# A nanobody against a DUF5348 domain-containing protein

An arginine on a target loop stood out in this site, met by both CDR1 and CDR3 of the starting nanobody. The target was a DUF5348 domain-containing protein from Candidatus Hakubella thermalkaliphila, or possibly a single domain of it.

Target sequence: MMREGVLRYDADLDRWCYDEGDARESLYCGEVIAVRITDHFLWGRVEMDRRRDWYCIFRGKNETVVTLRKGNWYPARMKD

Starting nanobody: EVQLVESGGGLVQAGGSLRLSCVASGITLSEYNMAWYRQPPGNERDWVATITVEGLYYADSVKGRFTVSRDNAKNTLYLQMNSLEPEDTATYYCWDSDDRIWGQGTLVTVSS

Backbone model:
């Protein structure tokens, strides 16, 4: 089952969350997620550095790494 | 320059145990978030475990069988793998979550 939502930074929690409109879940290391950075969804896994900057390691030939910017919303999908 | 060098892989029979090492240089490993990933033959890299200063996190497929630890004196990250199954066959990589750097990998083959 594919869930549709957005990744948003929650400044009160100091944590990235997956928001489905009627539910919000904190993001944890290792979670599999699809994120739309520009024009299509890419599947990857999320990790956090020691300064609590979160990023996604995308699947694929080069395993591109993209930092989640706190001022952005990212359309996202998760499997249920 | 940060470098991560994995070792300890090899051929082991199902039910066996193996300990992988990841020796770090250019960082003080005890202060870093680190992870283990693995890549089964012909498949994408999968998350195995992450160690932070706050705690340890494991993929469901390895909980209870694998343990991550570190030896600060040797600046080395370990993955203790017990009750190995053929599905654990993969190249295992350590990942520096802070510098976003992969090691070169060590191959683990589990035979029945």
């Amino acid at each position: 089952m594919m869930r549709e939502g957005v990744l948003r930074y929650d400044a009160d929690l100091d944590r990235w969350c997956y928001d489905e409109g009627d539910a919000r879940e904190s993001l944890y290391c290792g979670e599999v997620i699809a994120v739309r950075i520009t024009d299509h969804f890419l599947w990857g896994r999320v990790e956090m550095d020691r300064r609590r900057d979160w990023y996604c390691i995308f699947r694929g030939k080069n395993e591109t790494v993209v930092t989640l910017r706190k001022g952005n919303w990212y359309p996202a999908r998760m499997k249920d | 320059e940060v470098q991560l060098v994995e070792s300890g892989g090899g051929l082991v029979q199902a039910g066996g145990s193996l300990r992988l090492s990841c020796v770090a240089s250019g960082i003080t490993l005890s202060e870093y978030n680190m992870a283990w990933y693995r890549q089964p033959p012909g498949n994408e890299r999968d998350w195995v475990a992450t160690i932070t200063v706050e705690g340890l996190y494991y993929a469901d497929s390895v909980k209870g069988r694998f343990t991550v630890s570190r030896d600060n004196a040797k600046n080395t990250l370990y993955l203790q793998m017990n009750s190995l199954e053929p599905e654990d066959t993969a190249t295992y990589y350590c990942w520096d979550s802070d510098d976003r750097i992969w090691g070169q990998g060590t191959l683990v083959t589990v035979s029945s």

All structures and changes in binding came from computational prediction, and none was measured. Numbering is sequential along each chain and follows no antibody scheme. Each design was built on, and compared with, the best one so far, called the incumbent.

## The surface around target E47, M48 and Y55

The first replacement was S97A in CDR3, where the serine hydrogen-bonded through its backbone to target Y55. Predicted affinity was essentially unchanged, and the starting design remained the incumbent. Alanine made the same backbone bond, suggesting that the hydroxyl was dispensable.

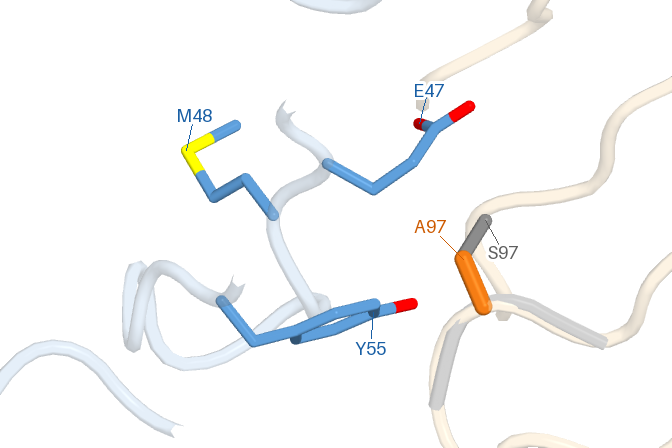
S97A beside target E47, M48 and Y55, with the old side chain in gray, the new one in orange and target residues in blue. Throughout, dashed lines are the polar contacts of just the one model drawn; the text counts only contacts that most of the models share.

A35I enlarged a CDR1 alanine that only grazed target E47. The modelled interface deteriorated severely, and the design was set aside. No reliable pose emerged, so there were no contacts to explain the loss.

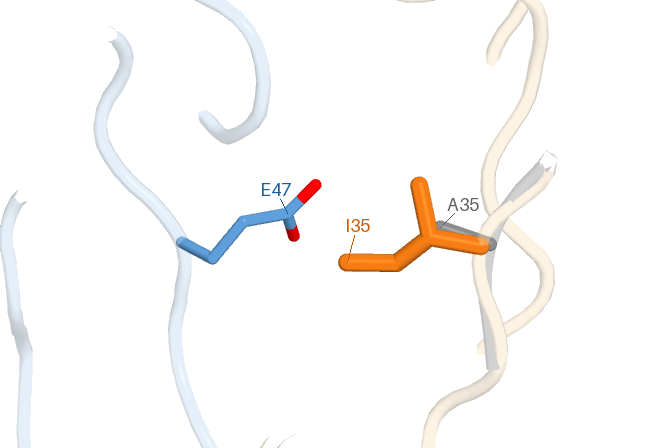
A35I laid onto the earlier design's pose, near target E47.

Y32W and N33V together changed a CDR1 tyrosine that lay against target R50, the loop arginine, and an asparagine that hydrogen-bonded to the backbone of target M48. This design was predicted to bind far more weakly. It could not be placed on the target with confidence. Valine cannot make a side-chain hydrogen bond and tryptophan needs more room, so either could have been responsible.

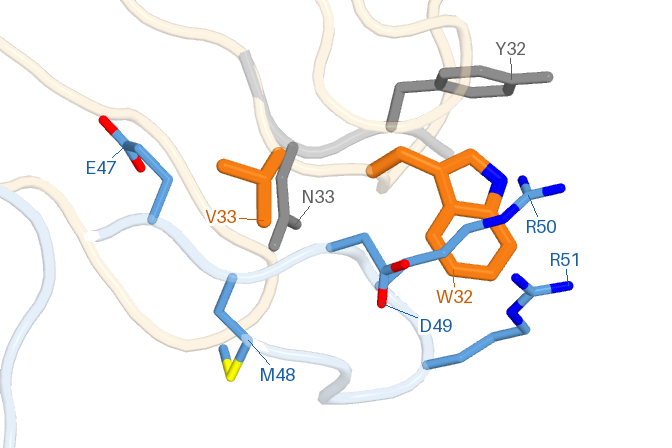
Y32W and N33V laid onto the earlier design's pose, with target E47 through R51.

In CDR2, T50R replaced a threonine that hydrogen-bonded to target E47. Predicted affinity increased, and this design became the incumbent. The new arginine formed a salt bridge with target E47, rested against target C29 and hydrogen-bonded to the backbone of target M48. Its reach and positive charge probably suited the acidic strand residue. Elsewhere, binder S97 gained a hydrogen bond to target E47, while binder E31 lost its salt bridge to target R50.

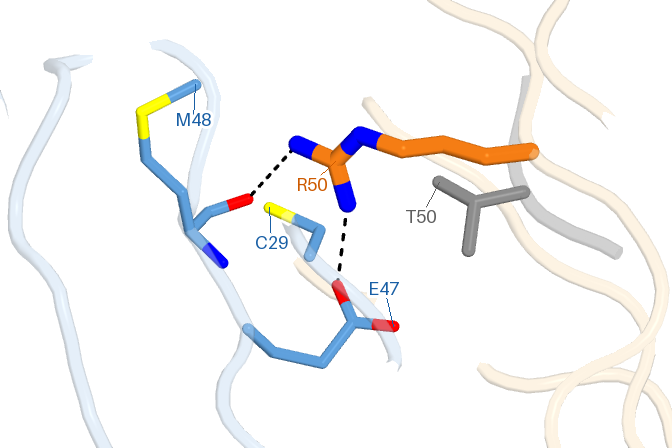
T50R with target C29, E47 and M48.

The next design combined Y32N with S97A, removing the ring that lay against target R50 and the serine that now bonded to both target E47 and Y55. The modelled interface improved, and both replacements were carried forward. Binder N32 hydrogen-bonded to target R50, and A97 kept only the backbone bond to target Y55. A small polar partner may suit that arginine, but neither replacement was tested alone on this background.

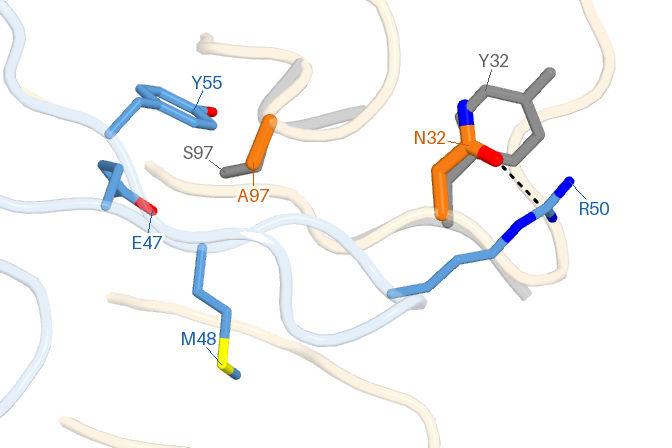
Y32N and S97A with target E47, M48, R50 and Y55.

A97F put an aromatic ring on the alanine whose backbone bonded to target Y55. Predicted affinity decreased sharply. F97 kept that bond and pressed against target E47, while framework R45 of the binder lost its salt bridge to target E63 and its backbone bond to target R45. The ring may have been too bulky to fit without disturbing the framework contacts.

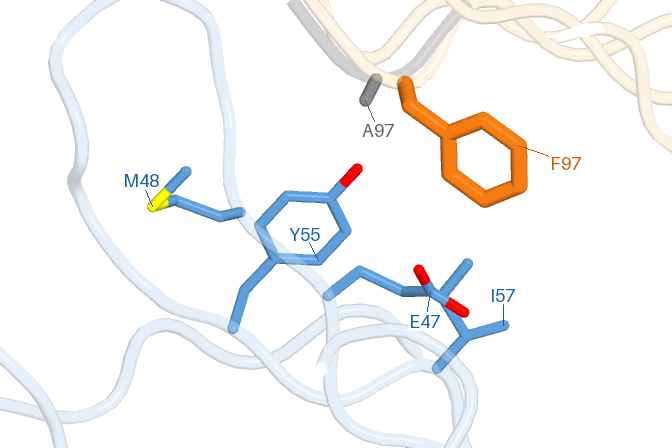
A97F with target E47, M48, Y55 and I57.

R50T and A97S restored two starting residues, replacing the arginine that engaged target C29, E47 and M48 and the alanine bonded to target Y55. The result was predicted to bind much more weakly than the incumbent. Binder T50 touched only target C29, although S97 regained its hydrogen bond to target E47. Since serine and alanine had earlier been interchangeable, losing the arginine's salt bridge was the likelier cause.

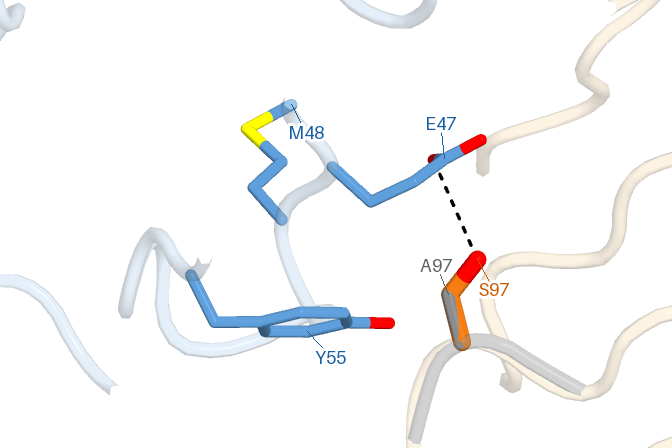
A97S with target E47, M48 and Y55.

## CDR1 and CDR3 at target D49 and R50

D98L replaced a CDR3 aspartate that lay against target D49 and R50, forming a salt bridge with that arginine and a hydrogen bond to its backbone. Predicted affinity decreased. Leucine still touched both residues and made a backbone-to-backbone bond with target R50, but the pose shifted and binder N33 lost its bonds to the backbone of target M48 and D49. Nonpolar contact apparently could not substitute for the charge pair.

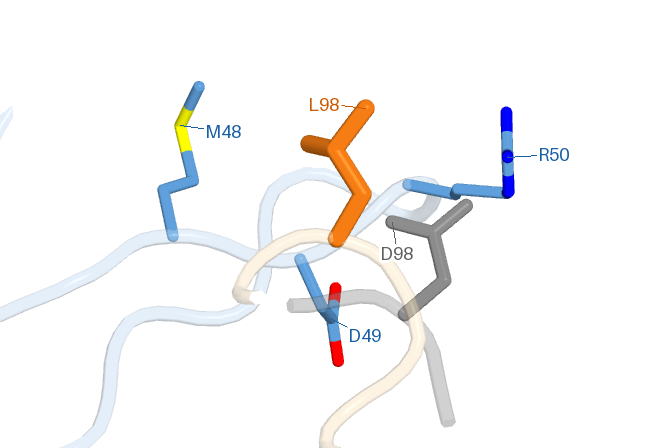
D98L with target M48, D49 and R50.

E31D and A97I were introduced together. In the incumbent, binder E31 again formed a salt bridge with target R50, and A97 bonded to target Y55. The modelled interface deteriorated. The shorter D31 found no stable contact, I97 kept its backbone bond while pressing on target E47, and binder N33 lost its bonds to the target backbone. Reduced reach at 31, added bulk at 97, or both could account for this.

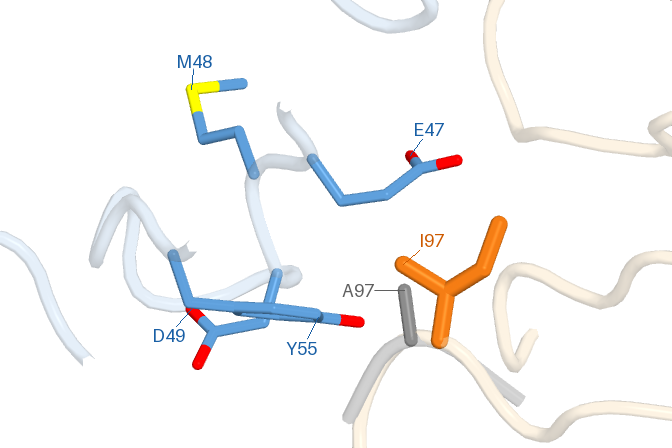
A97I with target E47, M48, D49 and Y55.

E31V alone exchanged the glutamate paired with target R50 for a short nonpolar residue. A large decrease in predicted affinity followed. Valine made no lasting contact with the target, and binder N33 and D98 each lost an interaction with target D49. The glutamate's charge and length probably helped hold this part of the interface together.

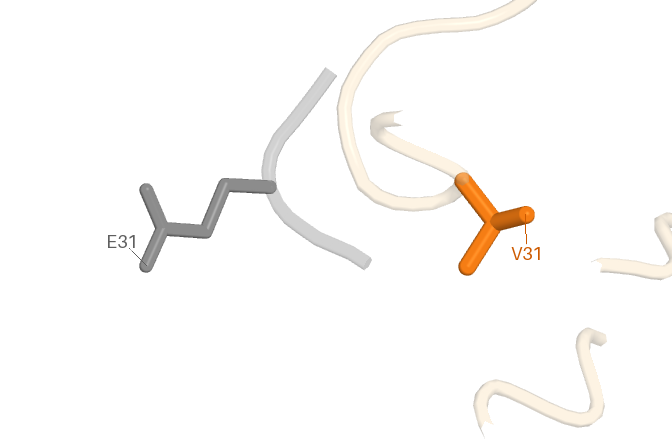
E31V, with the old binder laid onto the new pose and no target residue close enough to be drawn.

N33H and D98E altered the asparagine bonded to the backbone of target M48 and D49, and the aspartate paired with target R50. Binding was predicted to be far weaker. H33 kept the bond to target M48 but not the one to D49. E98 lost the salt bridge and brought its negative charge close to target D49. Repulsion was a plausible cause, though this design could not separate the two replacements.

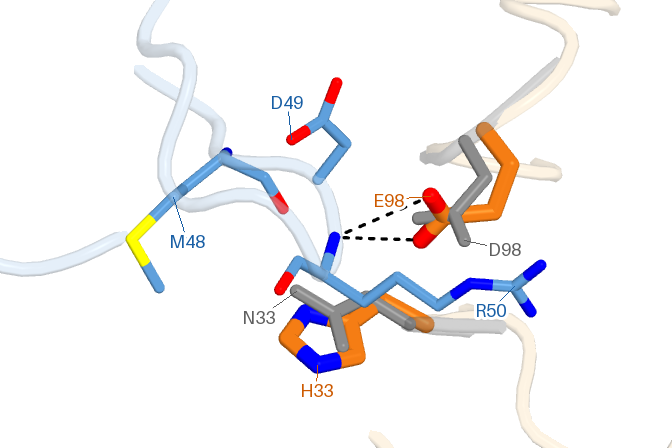
N33H and D98E with target M48, D49 and R50.

N32H replaced the asparagine that hydrogen-bonded to target R50. The design was predicted to bind more weakly, and asparagine stayed. Histidine also bonded to that arginine, so the local contact did not explain the result. Farther away, binder E54 gained a salt bridge to target R52, but the framework lost contacts with target R45 and E63, perhaps reflecting a small change in how the nanobody sat.

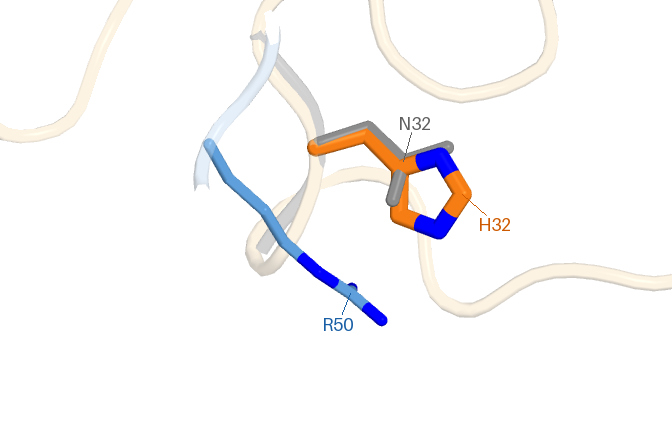
N32H with target R50.

## The stretch from target E47 to R52

A35I was made on the current incumbent, where the alanine still only brushed target E47. This time predicted affinity increased, and the design became the new incumbent. Isoleucine itself hardly reached target E47. However, binder R50 moved its hydrogen bond from the backbone of target M48 to that of C29, binder D46 settled against target R45, and binder E54 formed a salt bridge with target R52. The benefit was probably indirect, through packing among neighbouring binder residues. Given its severe cost in the starting design, A35I appeared to depend on one or more of T50R, Y32N and S97A.

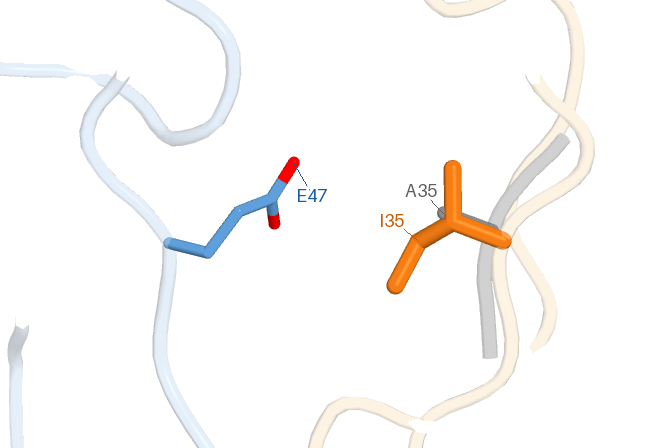
A35I beside target E47.

E54W and D98Q removed two acidic side chains, which had formed salt bridges with target R52 and R50, respectively. The modelled interface deteriorated greatly. W54 had no stable partner, and Q98 retained only packing and a backbone-to-backbone bond with target R50. The pose shifted, and binder N33 lost its bonds to the target backbone. The missing charge pairs probably contributed, in proportions this design could not resolve.

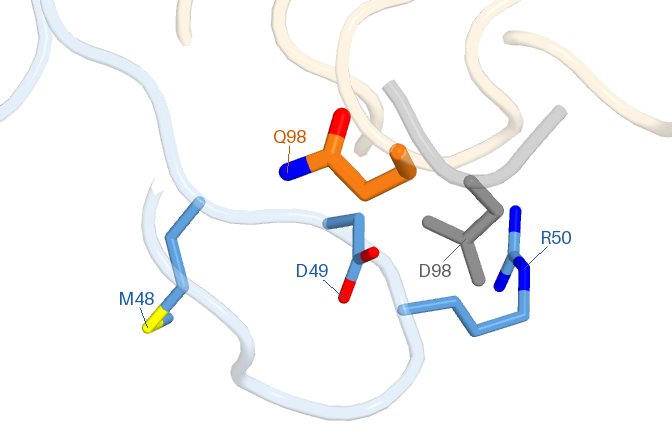
D98Q with target M48, D49 and R50.

D98E alone lengthened the aspartate paired with target R50 by one methylene group. Predicted affinity decreased steeply despite the conserved charge. The salt bridge was again lost, and the carboxylate lay near target D49. The extra length seemed to trade attraction for repulsion, which would also explain why neutral leucine had cost less.

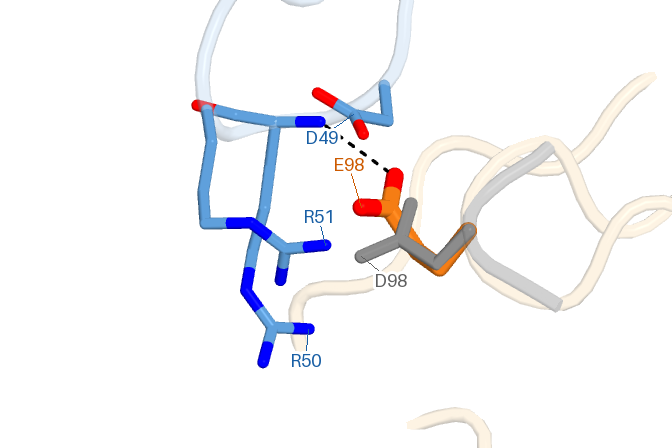
D98E with target D49, R50 and R51.

E54Q neutralized the CDR2 glutamate that formed a salt bridge with target R52. Predicted affinity stayed about level, and the incumbent was retained. Glutamine made only glancing contact with target R52, suggesting that this salt bridge contributed little.

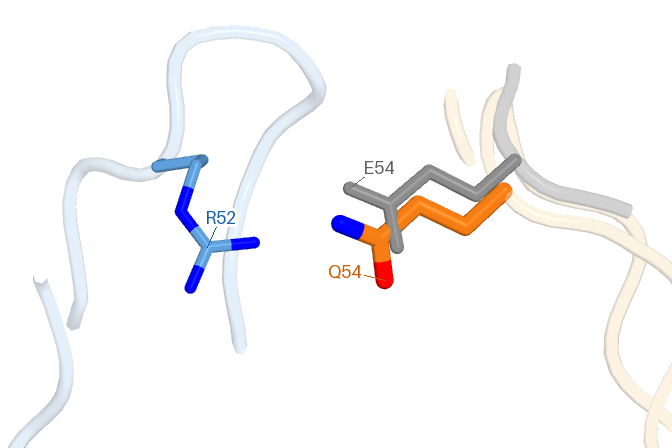
E54Q with target R52.

## The interface as a whole

The best design carried Y32N, A35I, T50R and S97A. It was predicted to bind far more tightly than the starting nanobody, although confidence in its modelled interface was moderate.

Final sequence: EVQLVESGGGLVQAGGSLRLSCVASGITLSENNMIWYRQPPGNERDWVARITVEGLYYADSVKGRFTVSRDNAKNTLYLQMNSLEPEDTATYYCWDADDRIWGQGTLVTVSS

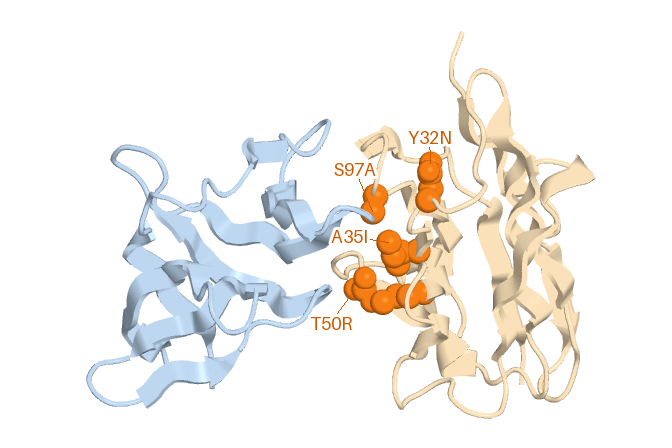
The whole final complex, with the target in pale blue, the binder in pale orange and the side chains that differ from the start as orange spheres.

The predictions favored a binder that surrounded target R50 with acidic and polar side chains of particular lengths: glutamate at 31, asparagine at 32 and aspartate at 98. Binder N33 bonded to the adjacent target backbone, although it was never varied alone. Opposite target E47, they favored arginine at binder position 50 and a small residue, alanine or serine, at 97. Isoleucine at 35 was favored only once the other retained replacements were present, and position 54 accepted glutamate or glutamine.

Binder W95 and R100 covered target Y55, I57 and V65, while framework residues Y37, R45, D46 and W102 engaged target R45, E47 and E63, but the preferences of these positions went untested. The predictions argued against bulk at 97, histidine at 32, loss of the negative charge at 31 or 98, and a longer acid at 98 that would approach target D49.